# Substitutions in a minibinder against a bacterial methylase

The surface this binder covers on its target, a bacterial methylase, centres on a helix bearing aromatic side chains flanked by polar and charged ones. It extends to nearby loops and the start of the target chain. The binder has 74 residues and three helices. Every structure and outcome here comes from prediction, and none has been measured.

Target sequence: MKNFSQACENNKKPILEILKIVLKGPGEVLEIGSGSGQHVLYFGEHLPHLNWQPTELPAGISALRDNLSAAPLENILMPRVLDVCQYPWPISSVASIFTANTLHIMAWPDVRHFFKGVGRVLNPNGLLCIYGPFRYSGNYTSESNAYFDRWLKERNPASGIRNFEDVNFLAQEQGLELLHDYSMPANNQLIIWELRHSLMKNLPAC

Starting binder: MSEEERAEELLEEILEEFNAWLAENNYALEVDEDELRELMSRGQLIEEYFGSDPDSFSNEDLELVLEFIRKLRS

Here is the predicted structure of the unmutated complex.
């Protein structure tokens, strides 16, 4: 498997247990940043009522396509190129969105683009599921996360573990309401928002 | 074991230990030898600067890097 991730193997089962609870109905799930496809293969196998749309940036799409074609599942769609900064997204309507370990890699302006794109393509009452490390009121949930944040910023000053309150503000601007914030193994979170009702007419510009 | 063979062994261990730390914390990132050398050349791995050429690091310097990563994992 090209671009194999041990982190995906470690976290796939804990994530699946939550997704079984929150993604019960049929529908299409958009995965943003599918990487090797380890998550989408695992979740597609165990959640056969969902149709998964894997995505990657141009640089990763060939490896993702090769990996998924080697283990085809009927409920996993052909991988598509998706850059959160390139509008319109190649997907117009989805029941849910899942992304893992992406928000701390992309620059903050791209996180803004991510949430605007979510607001455009997520169906009413749809779920946004985000897995990764977060800060709360400026605090880290572990010493490991504190060092990881520093290391990320040394690699790329635009990267970093995001403060939950700042991320939640962007979600709220799109009409998303926090449904759950699950604590996960290894000091990570799986945070679930629901698109309750668009309040775009009543929100401040920006 | 020659000084050069020990240095190669230490670099391999540093790479393995750092990637193990990333994996056990579910960070979904991995560094290769080129990125490891770049981080070391800028003092970005442990904030200590040993010079711009990792091939010139002493085995003592490399042992300090390895020790820090092992403590990070403990």
């Amino acid at each position: 498997m090209k671009n194999f991730s041990q982190a995906c193997e470690n976290n796939k089962k804990p994530i699946l247990e939550i997704l079984k609870i929150v993604l019960k109905g049929p529908g299409e799930v958009l995965e943003i940043g599918s990487g090797s496809g380890q998550h989408v293969l695992y979740f597609g196998e165990h959640l056969p009522h969902l149709n998964w749309q894997p995505t990657e940036l141009p640089a990763g799409i060939s490896a993702l396509r090769d990996n998924l074609s080697a283990a085809p599942l009927e409920n996993i769609l052909m991988p598509r190129v998706l850059d959160v900064c390139q509008y319109p997204w190649p997907i117009s309507s989805v029941a849910s969105i899942f992304t893992a370990n992406t928000l701390h890699i992309m620059a903050w302006p791209d996180v803004r683009h991510f949430f605007k794109g979510v607001g455009r393509v997520l169906n009413p009452n749809g779920l946004l599921c985000i897995y990764g490390p977060f800060r709360y009121s400026g605090n880290y949930t572990s010493e490991s996360n504190a060092y990881f944040d520093r290391w990320l910023k040394e690699r790329n000053p635009a990267s970093g573990i995001r403060n939950f309150e700042d991320v939640n503000f962007l979600a709220q601007e799109q009409g998303l309401e926090l449904l759950h914030d699950y604590s996960m193994p290894a000091n990570n979170q799986l945070i679930i928002w629901e698109l309750r009702h668009s309040l775009m007419k009543n929100l401040p510009a920006c | 074991m020659s000084e050069e063979e020990r240095a190669e062994e230490l670099l391999e261990e540093i790479l393995e230990e750092f990637n193990a730390w990333l994996a056990e914390n579910n960070y979904a990132l991995e560094v290769d030898e080129d990125e490891l050398r770049e981080l070391m050349s800028r003092g970005q791995l442990i904030e200590e600067y040993f010079g711009s050429d990792p091939d010139s690091f002493s085995n003592e310097d490399l042992e300090l890097v390895l020790e820090f990563i092992r403590k990070l994992r403990s």

Each candidate makes substitutions in the running best, which is initially the starting binder.

## Candidate 1: A23G and Y27W

Q: What is the expected effect of A23G and Y27W on binding?

A: They are expected to diminish it greatly. Binder A23, in helix 1, touches target Q6, while loop residue Y27 hydrogen-bonds to target S144 and N145 and rests against F148. The variant cannot be placed reliably. Glycine may loosen the helix, or tryptophan may be too bulky.

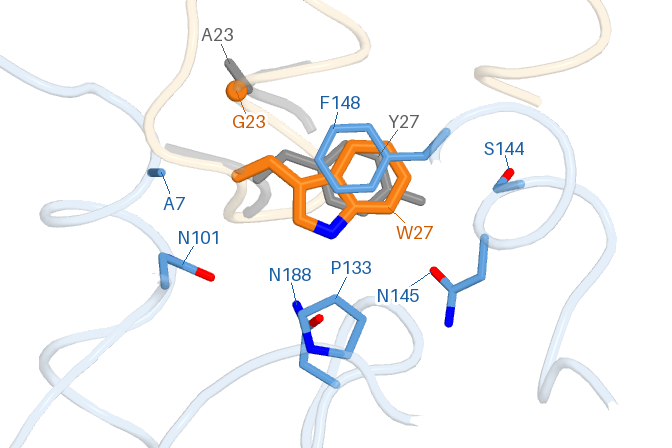
Y27W and A23G near target A7, S144, N145 and F148, with old side chains gray, new ones orange and target residues blue. In every panel, a dashed line is a polar contact in that particular model; the discussion ignores those that don't recur across predictions.

## Candidate 2: F18V, Y27N and L45N

Q: Do F18V, Y27N and L45N leave binding better or worse?

A: Far worse, by prediction. Binder F18 and Y27 originally lie against target W151 and F148 respectively, and binder L45 makes a backbone hydrogen bond to target Y147. No dependable pose emerges, perhaps because too much nonpolar surface is removed.

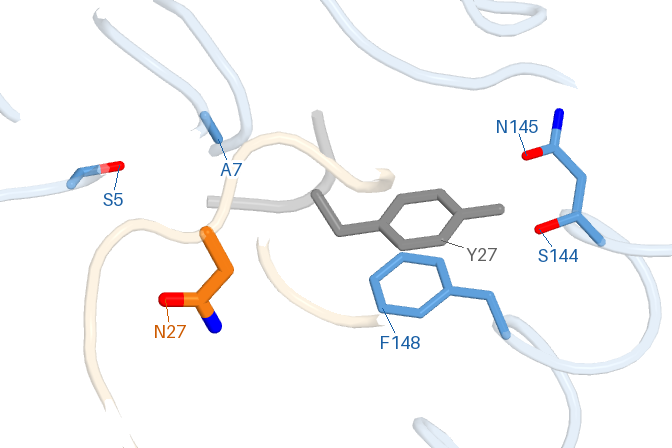
Y27N, laid onto the earlier pose, near target S144, N145 and F148.

## Candidate 3: W21F, Y27I and L39I

Q: Are W21F, Y27I and L39I an upgrade over the running best?

A: No, they are a large predicted downgrade. Binder W21 and Y27 lose the groups that hydrogen-bond to target S144, and binder L39, against target W151, changes shape. With the resulting pose uncertain, no single substitution can be blamed.

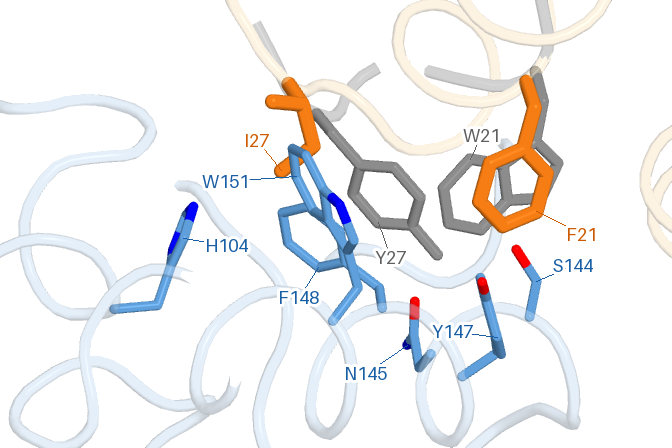
Y27I and W21F, laid onto the earlier pose, near target S144, Y147, F148 and W151.

## Candidate 4: A28S

Q: How is A28S expected to affect binding?

A: It is expected to weaken it sharply. This binder loop alanine sits against target N101, and serine leaves no trustworthy pose. A hydroxyl may be hard to accommodate while the loop lies this close to the target.

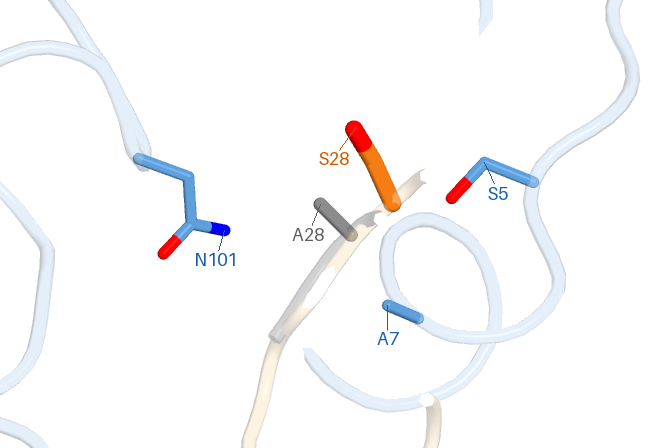
A28S, laid onto the earlier pose, near target S5, A7 and N101.

## Candidate 5: E4K

Q: Does E4K make the binder bind better or worse?

A: Worse, according to the prediction. The charge reverses at a helix 1 position that makes no consistent target contact in either form, so the contacts do not explain the result.

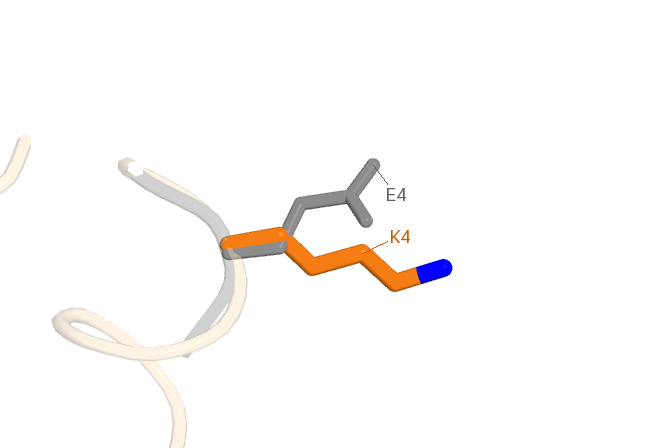
E4K, with the old binder laid onto the new pose and no target residue close enough to draw.

## Candidate 6: Y27I

Q: Is Y27I alone an upgrade?

A: Yes, it is a predicted upgrade and becomes the running best. Isoleucine gives up tyrosine's hydrogen bonds to target S144 and N145 but touches both F148 and W151. The binder shifts: its N25 trades a hydrogen bond to target S144 for contact with F148, and its N26 reaches target S5 and A7.

A compact hydrophobic side chain seems to suit these aromatic rings. Candidate 3's loss therefore probably involves W21F, L39I or the combination.

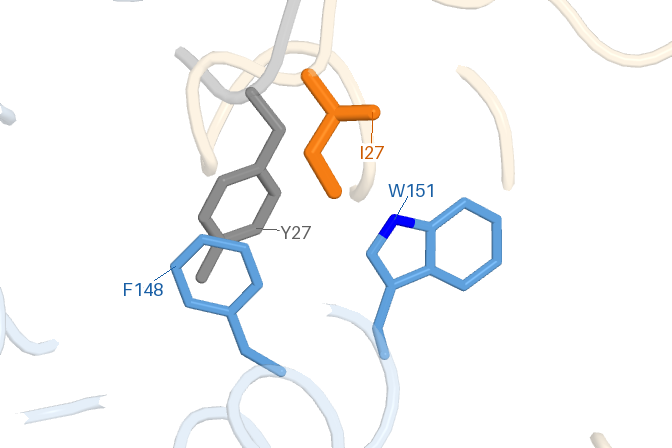
Y27I beside target F148 and W151, with the old binder laid onto the new pose.

## Candidate 7: Q44M

Q: What should Q44M do to binding?

A: It is expected to reduce it greatly. Binder loop residue Q44 hydrogen-bonds to target E154. Methionine keeps the backbone bond to target Y147 and lies against W151 and E154, but cannot replace that polar link, and the pose moves. Either change may be costly in this background.

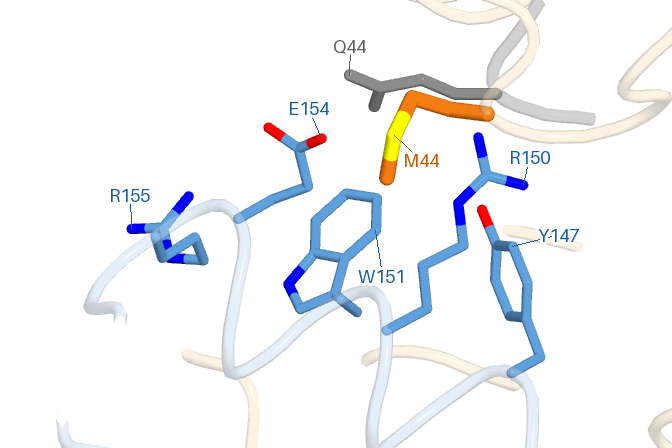
Q44M among target Y147, R150, W151, E154 and R155.

## Candidate 8: F18Y, W21F and L45I

Q: Is binding better or worse with F18Y, W21F and L45I?

A: Much worse, as modelled. Binder F18 and W21 together cover target Y147, F148 and W151, while binder L45 only grazes target Y147. The variant has no reliable placement, so the effects cannot be separated.

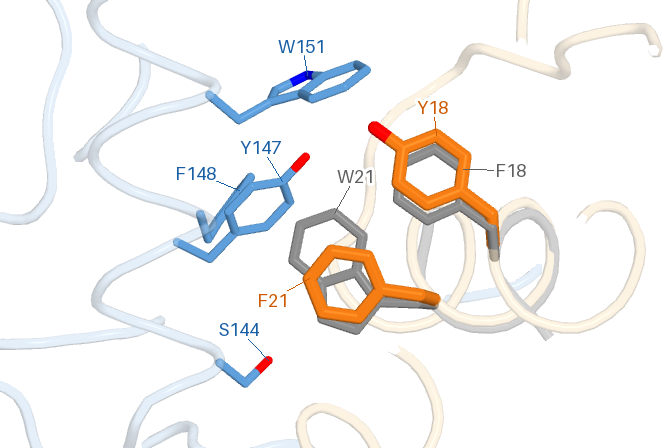
W21F and F18Y, laid onto the earlier pose, near target S144, Y147, F148 and W151.

## Candidate 9: R42K and L64K

Q: Do R42K and L64K upgrade the running best?

A: Yes, predicted binding improves, and both are carried forward with Y27I. Neither binder position, 42 in helix 2 or 64 in helix 3, touches the target consistently before or after. The contacts leave this gain unexplained.

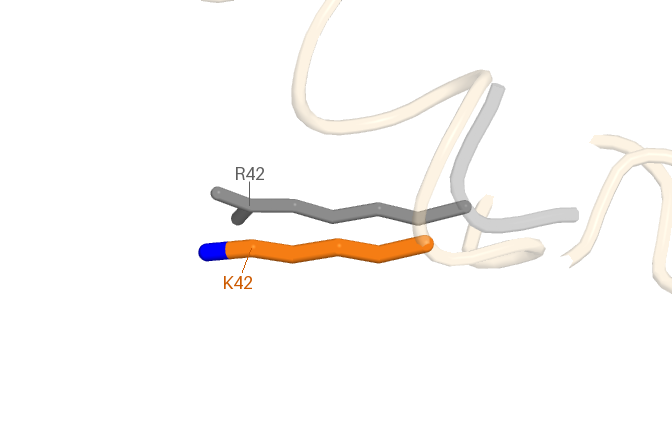
R42K, with no target residue close enough to draw.

## Candidate 10: A28S, Q44M and K71R

Q: What effect is expected from A28S, Q44M and K71R?

A: They are expected to enhance binding, and all three join the running best. Binder position 28 is now free of lasting target contact, which may be why serine is tolerated. Binder M44 loses glutamine's hydrogen bond, here to target R155, but keeps the backbone bond to Y147 and lies along R150 and E154. Binder R71 preserves lysine's salt bridge to target E143.

Elsewhere, binder K42 gains a salt bridge to target E154, and binder L45 and L72 gain contacts with target Y147 and E143 respectively. Binder E47 loses its bridge to target R150. No substitution earns the credit alone, but two that hurt earlier are accepted in this new context.

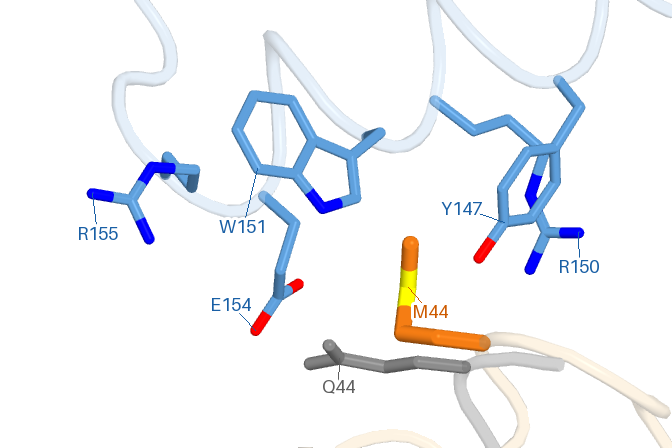
Q44M beside target Y147, R150, W151, E154 and R155.

## Candidate 11: L45I and F50K

Q: Do L45I and F50K leave binding better or worse?

A: Worse, in the prediction. Binder L45 rests against target Y147, which isoleucine only brushes, and the bridge from binder K42 to target E154 disappears. Branching nearer the backbone may fit this loop poorly, though F50K, without a regular target contact, could also contribute.

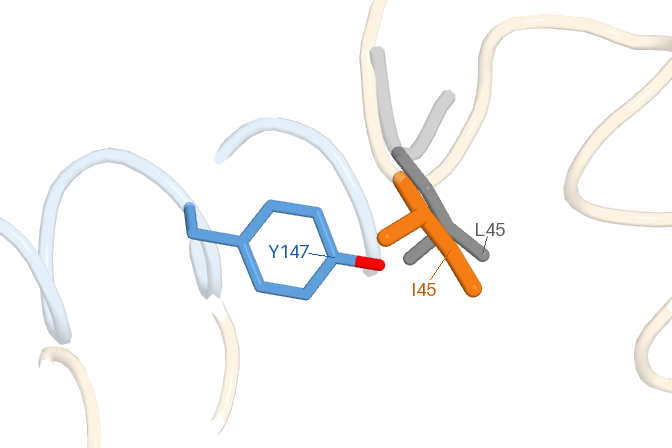
L45I beside target Y147.

## Candidate 12: L22A and S74N

Q: Is L22A with S74N an upgrade?

A: No, it is a steep downgrade in computed binding. Alanine loses binder L22's contact with target W151. Binder F18 and L45 also lose their packing against target Y147, and binder K42 its salt bridge. Since binder position 74 has no stable target contact either way, the missing leucine is the likelier cause.

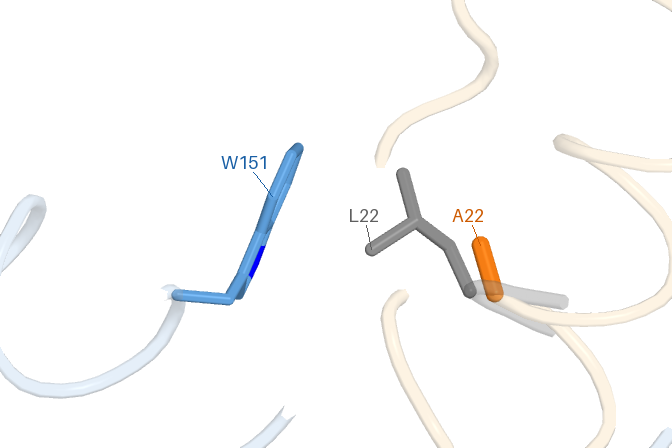
L22A beside target W151.

## Candidate 13: F18Y, W21F and N26G

Q: How are F18Y, W21F and N26G expected to change binding?

A: They are expected to have about no effect, so the running best stays. Binder Y18 adds hydrogen bonds to target Y147 and W151. Binder F21 still touches target Y147 but loses S144 and F148, and binder G26 gives up target S5 and N101. Gains and losses may cancel.

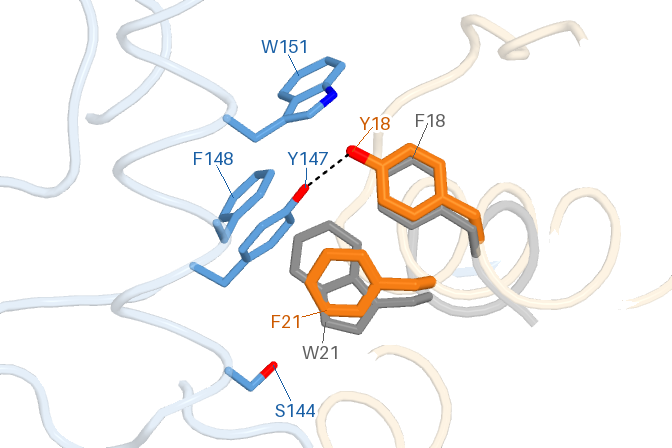
W21F and F18Y beside target S144, Y147, F148 and W151.

## Candidate 14: D34E

Q: Does D34E leave binding better or worse?

A: Neither; predicted binding looks about equal, and D34 stays. The substitution keeps the charge at a helix 2 position with no persistent target contact.

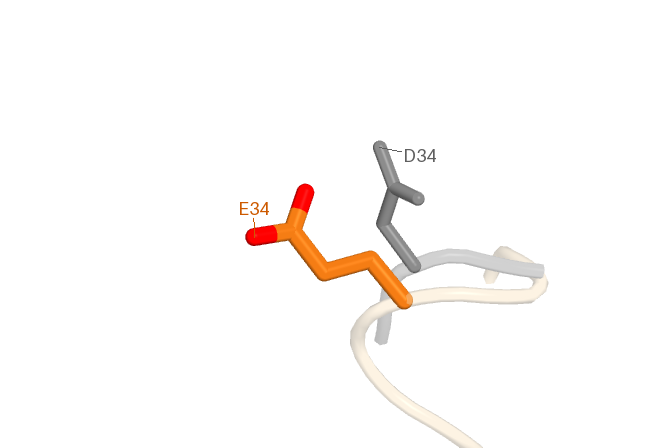
D34E, with no target residue close enough to draw.

## Candidate 15: N26M, L29R and F68P

Q: Are N26M, L29R and F68P an upgrade?

A: No, they are a major predicted downgrade, with no credible pose. Methionine removes the binder amide that hydrogen-bonds to target S5, arginine brings positive charge near target R155, and proline replaces a ring against target Y147 while possibly disrupting binder helix 3. Any could contribute.

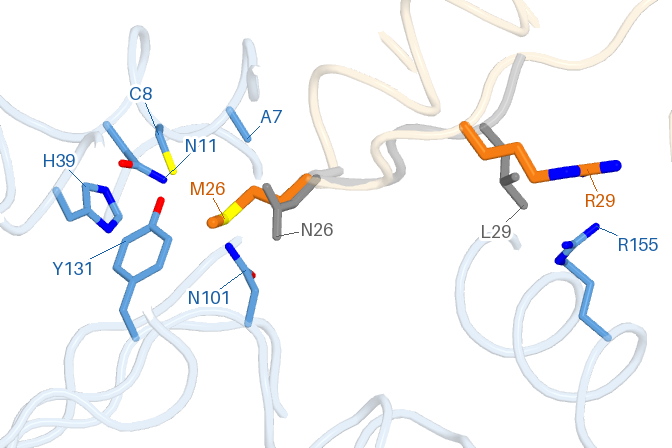
N26M and L29R, laid onto the earlier pose, near target A7, N101 and R155.

## Candidate 16: F18Y, W21F and N59V

Q: What is the expected effect of F18Y, W21F and N59V?

A: Essentially none is expected, and they are not kept. Binder Y18 again gains hydrogen bonds to target Y147 and W151, while binder F21 loses target S144 and F148. Binder position 59 makes no consistent contact. With binder N26 retained this time, the result suggests that the aromatic swaps are a roughly even trade.

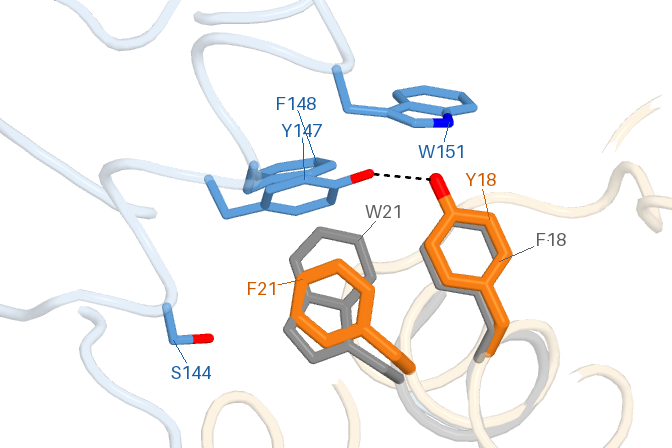
W21F and F18Y near target S144, Y147, F148 and W151.

## The final design

Candidate 10 is the overall best, carrying Y27I, A28S, R42K, Q44M, L64K and K71R. Its predicted binding is far better than the starting binder's.

Final binder: MSEEERAEELLEEILEEFNAWLAENNISLEVDEDELRELMSKGMLIEEYFGSDPDSFSNEDLEKVLEFIRRLRS

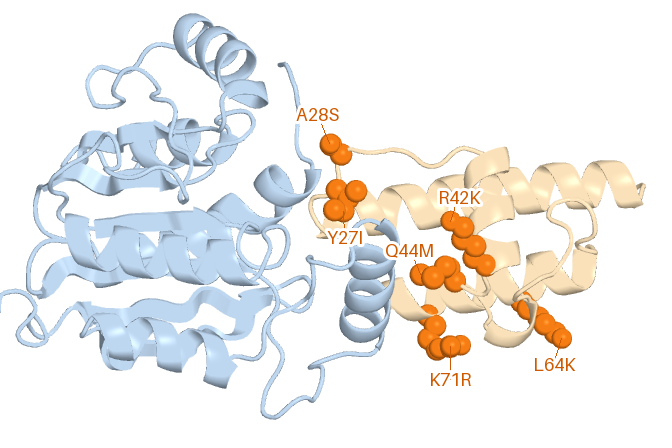
The final complex, with the target pale blue, the binder pale orange and side chains that differ from the start as orange spheres.

## What this target wants

The predictions favor hydrophobic cover over target Y147, F148 and W151. The binder supplies it with aromatic rings at 18, 21 and 68, leucines at 22, 45 and 72, and isoleucine at 27, the only improvement isolated to one substitution.

Around that centre, the favored design pairs positive binder residues at 42 and 71 with target E154 and E143. Binder W21 and N26 hydrogen-bond to target S144 and S5, though both bonds appear dispensable alongside F18Y. Binder M44 anchors its backbone to target Y147 and lays its side chain along R150 and E154.

The predictions argue against E4K and, less certainly because they come in combinations, against shrinking binder L22, isoleucine at 45, tryptophan or asparagine at 27, and proline in helix 3. A28S and Q44M fare badly alone in earlier designs, so each needs judging in the pose and sequence around it.